The target was a contact-dependent growth inhibition system immunity protein from Cronobacter.

Target sequence: MINFRTTIGSTNVDKEYSKLSPLEQWFESMLDVPFDEFTIEDLCRSVRQKLCINYLLSKVLDVLKEDPMAGENYDGELIAAIAALKATDVESQAEIFQKIKSRINTIDISSVDEELKKDIVTINEIIT

Starting Fv, with VH and VL each numbered sequentially: VH: QVQLQESGPGLVKPSQTLSLTCSFSGFSFTSIGDEVGWIRQPSGKGLEWLAYINYDDTTIYNPSLKSRLTISKDTSKNQVSLKITSVTAADTAVYFCARADLFNRFYWGQGTLVTVSS VL: DIQMTQSTSSLSASVGDRVTITCRASQRIYGWLAWYQQKPGKAVKLLIYYADNLQSGVPSRFSGSGSGTDYTLTISSLQQEDFATYFCQQTYDDPYTFGQGTKLEIK

The two are predicted to dock like this:
């Protein structure tokens, strides 16, 4: 079972939970959740925070295979999170990342808004 | 709690090597995402990063100063060190060490003033 | 390296004023932006991280906003203790670089 506890561990052992920021509270609540069981919302948040990307890319690909426009709060939210990654974030899993790019590129660009187009262009510019 | 404390010589003569030590507690510097850096601030001026060292020993140096800088860590002593060779009056500044956590939040030391004077 | 620009170096305000301080990045930084407060003789204090997350122990009159390349720190009702210099920092890519600072002074 791979989760944040087995990869990163708790970072807030000395703080009372009620004094943690919302982001810290979320991270502590996710420590024991298996990566395979992440909701779309938790996956998007984890990718935006660049947490355990090398372990999460396979889950990202699985979600995109089902719906390339996947998101909790809006269509394309997962794509937007991926656009913030750098080559160094994904290079250890370059084969999976190429599959992610291929899946995203099945989207009809004429049917998406300008922000999502920019995100797709940005993702294609990440060279591993 | 994360705490960092800089120590240095206070006064250094031109052309000498400036040696700074950051002693830290509240983190082990072995976790993914841990990074420690040195930042300086000349009187009345902005913050200038100098060097960063990562948990996995990856280092990065400010290109304008790279030939003069060496950063190192000793996790058994909870210390990070910076050396600046061939100092001049332009190196007079307050020197800070800072730790970046998993969320890239910087936790700063108090700073130590170093004056380069002949 | 990502350049961070704070176009206003000094700003005068009175207690009770609403103050905004702006910061621009030379490329998209995807919300990886922190704000710091610096007073003479005091440790540098983190206020805001990841654009809009308030650090524990920081008063709620401080807030952050922005996206893309443009980010803002807001103090909703300025207090006596808020007169200081404020720096932005991008935390997107090494090296983590800083804005020049904005000094907030008593009018």

All structures and binding changes here were computed from modelled interfaces rather than measured.

Following VL Y30D/S56T, the first candidate was predicted to bind far less tightly than the starting design. VL Tyr30 had rested against target Ala83 and Ala84, and VL Ser56 had hydrogen-bonded to the backbone of target Lys19. The variant could not be placed reliably, but a carboxylate seemed a poor partner for two alanine methyl groups.

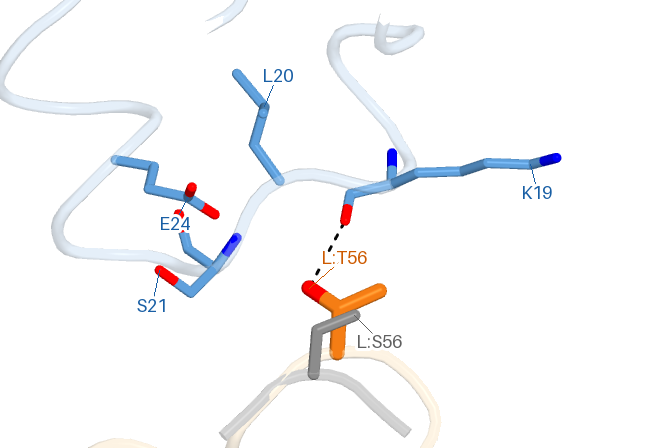
VL S56T with target Lys19, Ser21 and Glu24, showing the old side chain in gray, the new in orange and the target in blue. Only one of the repeated predictions is pictured each time, with dashes for its possible hydrogen bonds; the text counts only contacts that most of the models share.

VL Y30M/Y50N/Y92L made the predicted hold much looser. The three tyrosines had together covered target Gln49, Lys50, Ala83, Ala84 and Lys86, with VL Tyr92 also supplying hydrogen bonds. No trustworthy complex emerged. Removing three rings probably cost too much contact surface, and the starting design remained the running best.

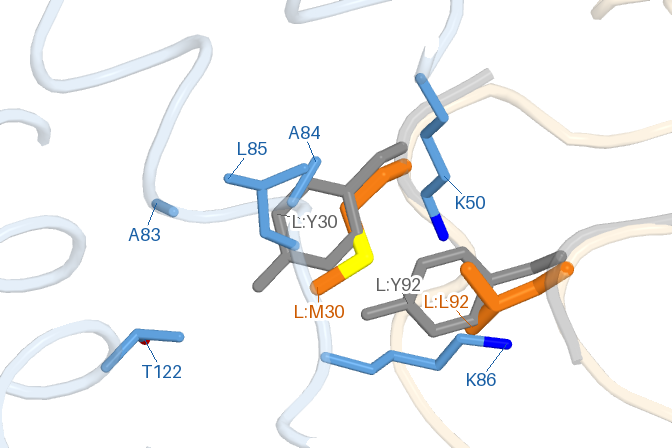
VL Y92L/Y30M laid onto the earlier pose, with target Lys50, Ala83, Ala84 and Lys86.

The VH I32P/L102I candidate was expected to bind more strongly and became the running best. VH Ile102 kept the leucine's contacts with target Ile8, Phe27 and Leu51 and added Thr11, so branching nearer the backbone may have suited this mostly hydrophobic patch. VH Pro32 only grazed target Thr7, as the isoleucine had, though it could have helped by stiffening its loop.

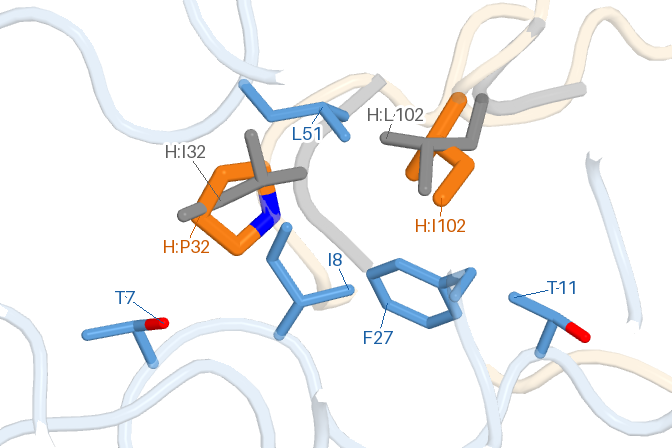
VH L102I/I32P with target Thr7, Ile8, Thr11, Phe27 and Leu51.

Following VH N104R and VL G31N/Y92H, predicted binding tightened, and all three substitutions were carried forward. VL His92 gave up the tyrosine's hydrogen bonds to target Ala84 and Lys86 but lay against both, and it bonded to target Lys50 through its side chain and backbone. That was a plausible source of the gain, although it was not isolated. VL position 31 made no lasting contact either way, while VH Arg104 replaced an unengaged asparagine with a potentially repulsive charge near target Lys50.

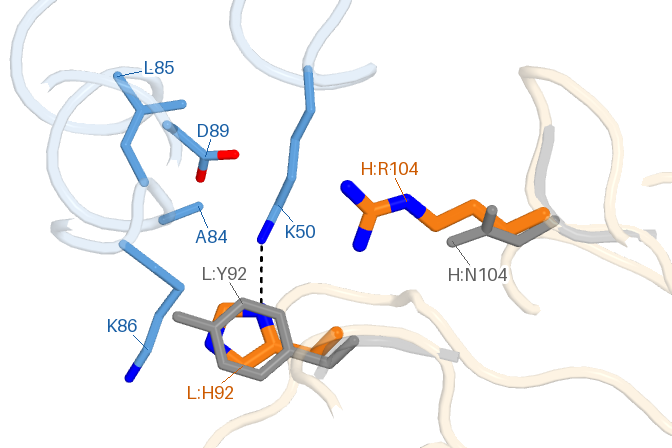
VL Y92H and VH N104R with target Lys50, Ala84, Lys86 and Asp89.

VH I102L/R104F with VL W32Y left the modelled hold far looser. These substitutions reversed the VH 102 change, removed the charge near target Lys50 and shrank the VL ring that had covered target Gln49 and Lys50. The resulting pose was too uncertain to show which mattered.

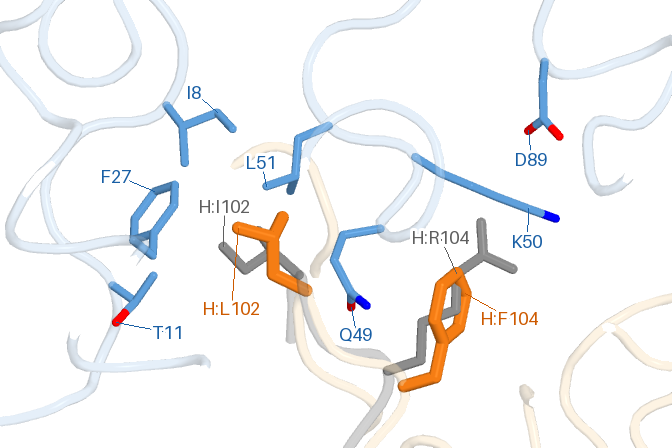
VH I102L/R104F with target Ile8, Phe27, Gln49, Lys50 and Leu51.

The candidate with VH P32I/R104F and VL W32Y was expected to bind much more weakly than the running best. VL Tyr32 still touched target Lys50 and bonded to the backbone of target Arg48, but lost the tryptophan's packing against Gln49. VH Phe104 only brushed that glutamine, and VL His92 lost its side-chain bond to target Lys50. Gains elsewhere, including VH Ile32 against target Thr7 and Ile8, did not compensate. Suspicion fell on the pair shared with the previous candidate, VH R104F and VL W32Y.

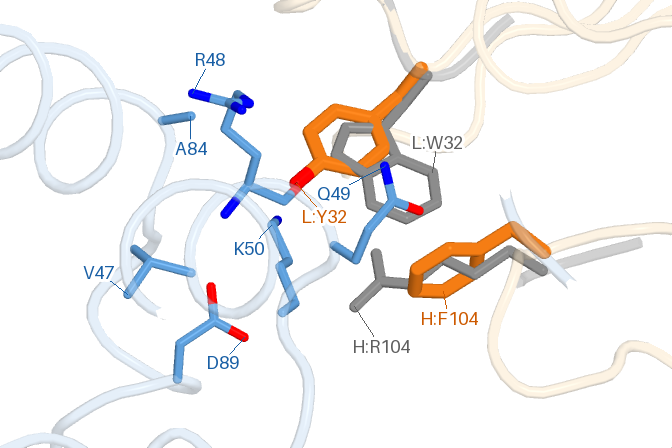
VL W32Y and VH R104F with target Arg48, Gln49 and Lys50.

Following VH S31T/F103L, the binder was predicted to bind far less tightly. VH Ser31 had hardly reached target Ile8, whereas VH Phe103 had sat against target Leu23 and Phe27. Leucine probably could not replace that broad aromatic face, though there was no dependable pose to confirm it.

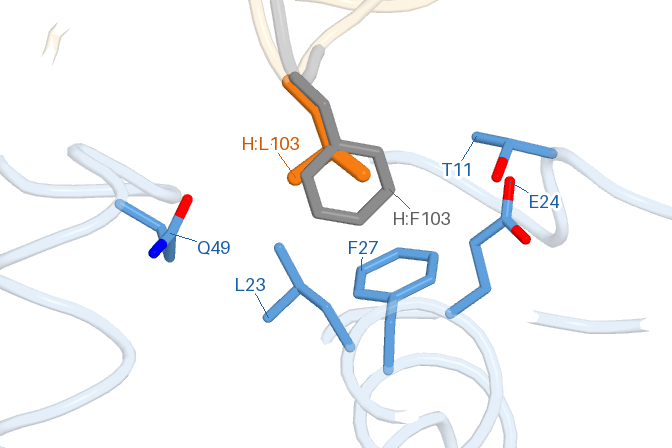
VH F103L with target Leu23, Glu24, Phe27 and Gln49.

VH R105K with VL W32Q loosened the computed hold. VH Lys105 preserved the salt bridge to target Glu24 but came near the like charge of target Lys15. VL Gln32 traded packing against target Gln49 and Lys50 for a hydrogen bond to the Arg48 backbone, apparently a poor exchange. VH Ile102 and VL His92 also lost contacts.

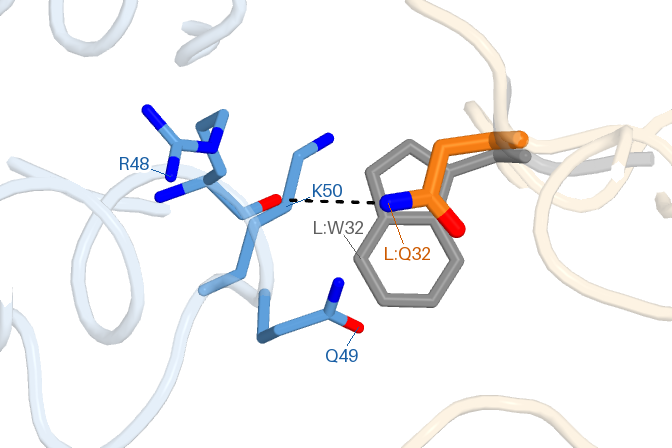
VL W32Q with target Arg48, Gln49 and Lys50.

The VL Y30H/H92F/D93S candidate showed much weaker predicted binding than the running best, and its placement was unreliable. Phenylalanine could not reproduce the side-chain bond from VL His92 to target Lys50, nor serine the salt bridge from VL Asp93 to target Lys86. VL His30 also offered target Ala83 and Ala84 a smaller, more polar ring. Any of these could have contributed.

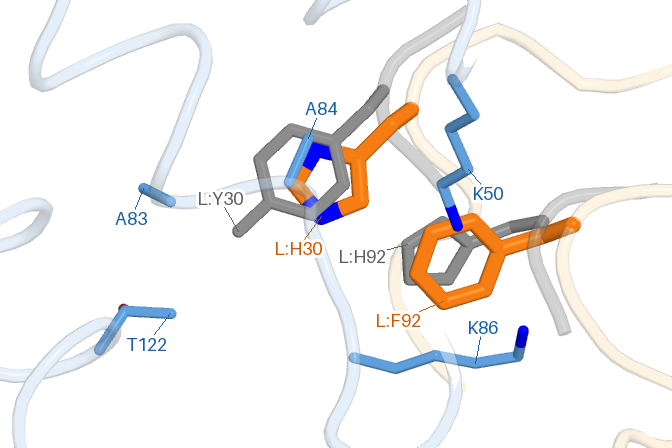
VL H92F/Y30H with target Lys50, Ala83, Ala84 and Lys86.

Following VL A51T/Q55E/D94Y, the binder was predicted to bind more tightly and became the running best. None of these positions touched the target consistently before or after. The only new feature was VH Arg105 approaching the similarly charged target Lys15, so the contacts did not explain the gain.

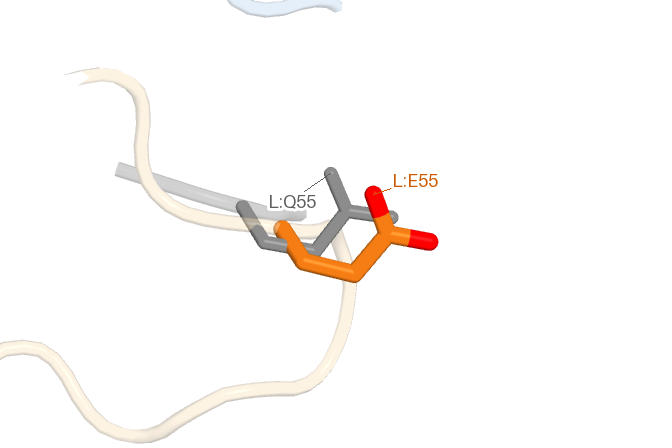
VL Q55E, with no target residue near enough to be drawn.

VH I102N/R105H with VL N53Y made the predicted hold far looser and gave no credible pose. Asparagine was probably too polar to replace VH Ile102 among target Ile8, Phe27 and Leu51, and a mostly neutral histidine was unlikely to keep the salt bridge to target Glu24. VL Asn53 had only skimmed target Ser21, Pro22 and Leu23, and the effect of enlarging it remained unclear.

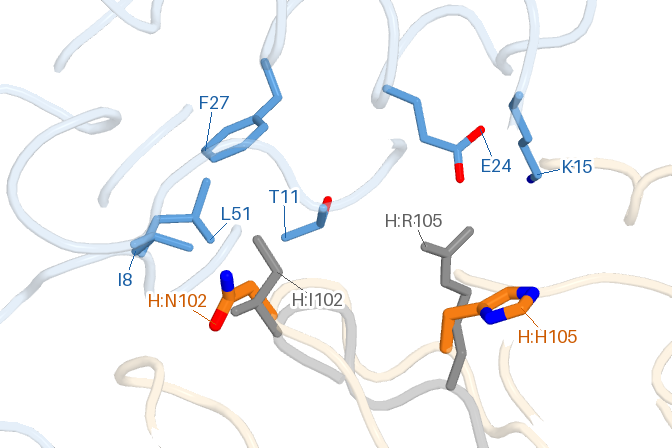
VH I102N/R105H with target Ile8, Lys15, Glu24, Phe27 and Leu51.

The VL Y30D/L54I/S56N candidate was expected to bind far more weakly than the running best. VL Asp30 scarcely reached target Ala84, where tyrosine had covered both it and Ala83. The salt bridge from VL Arg28 to target Asp119 disappeared, as did the side-chain bond from VL His92 to target Lys50. VL position 54 stayed marginal and VL Asn56 gained packing against target Lys15, leaving Y30D, shared with the first candidate, the likeliest cause.

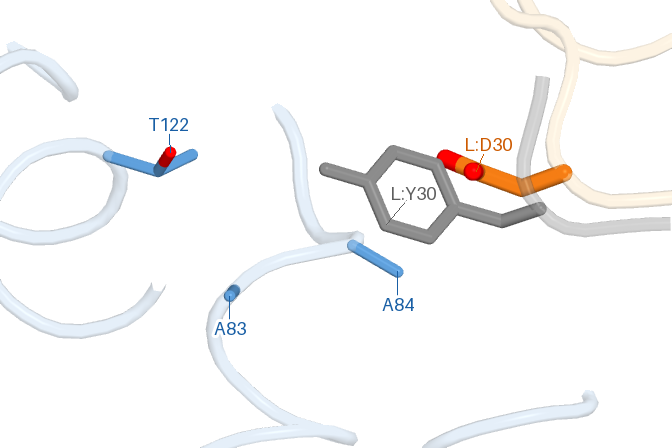
VL Y30D with target Ala83, Ala84 and Thr122.

Following VH F103Y and VL Y30I, predicted binding fell sharply. VH Tyr103 kept target Leu23 and Phe27 and added Glu24, while VL Ile30 kept target Ala84 but lost Ala83. The salt bridges from VL Arg28 and Asp93 also broke, and VL Trp32 came away from target Lys50. With the losses concentrated in VL, Y30I looked more suspect, though the added hydroxyl in VH could not be cleared.

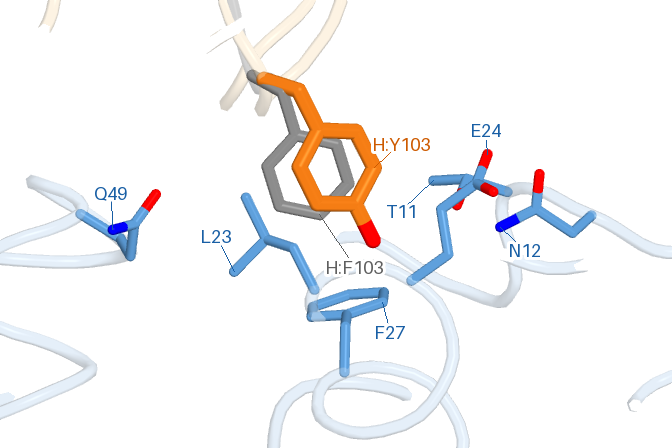
VH F103Y with target Leu23, Glu24 and Phe27.

VH E35G with VL W32E tightened the computed hold, and both were kept. VL Glu32 replaced the tryptophan's packing against target Gln49 and Lys50 with a salt bridge to that lysine. VL His92 lost both hydrogen bonds to it, while VL Arg28 gained a salt bridge to target Glu115. Charge pairing may have repaid the loss of tryptophan where neutral tyrosine and glutamine had not. VH position 35 had no stable target contact before or after, but an indirect contribution remained possible.

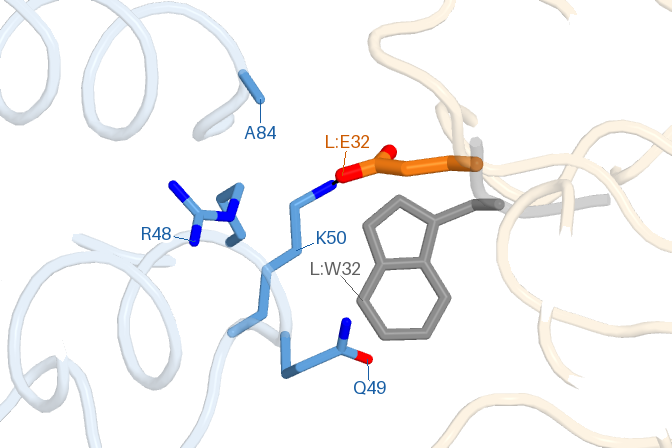
VL W32E with target Arg48, Gln49 and Lys50.

That candidate was the overall best, with a confidently modelled interface and far stronger predicted binding than the start.

Final sequence: VH: QVQLQESGPGLVKPSQTLSLTCSFSGFSFTSPGDGVGWIRQPSGKGLEWLAYINYDDTTIYNPSLKSRLTISKDTSKNQVSLKITSVTAADTAVYFCARADIFRRFYWGQGTLVTVSS VL: DIQMTQSTSSLSASVGDRVTITCRASQRIYNELAWYQQKPGKAVKLLIYYTDNLESGVPSRFSGSGSGTDYTLTISSLQQEDFATYFCQQTHDYPYTFGQGTKLEIK

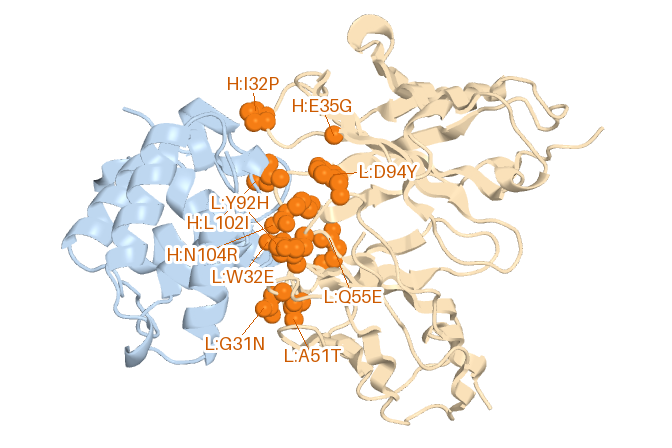
The final complex, with the target pale blue, the binder pale orange and side chains that differ from the start as orange spheres.

The predictions favored a hydrophobic tip on CDR-H3, with VH Ile102 against target Thr11, Phe27 and Leu51, and VH Phe103 against target Leu23 and Phe27. They also favored VL Tyr30 over target Ala83 and Ala84, since every candidate replacing it fared far worse. VL Tyr49 and Tyr50 added contacts near target Ser21 and Gln49, respectively, and VL position 92 appeared to prefer a ring able to hydrogen-bond, such as histidine.

Around those contacts, the predictions favored complementary charges: VH Arg105 for target Glu24, VL Arg28 for target Glu115 and Asp119, VL Glu32 for target Lys50, and VL Asp93 for target Lys86. Substitutions always came in groups, so each preference was an inference. On that basis, the things to avoid were replacing VL Tyr30 or VH Phe103, making VH 102 polar, putting a purely hydrophobic side chain at VL 92, removing salt-bridge partners, and giving up VL Trp32 without pairing a charge with target Lys50.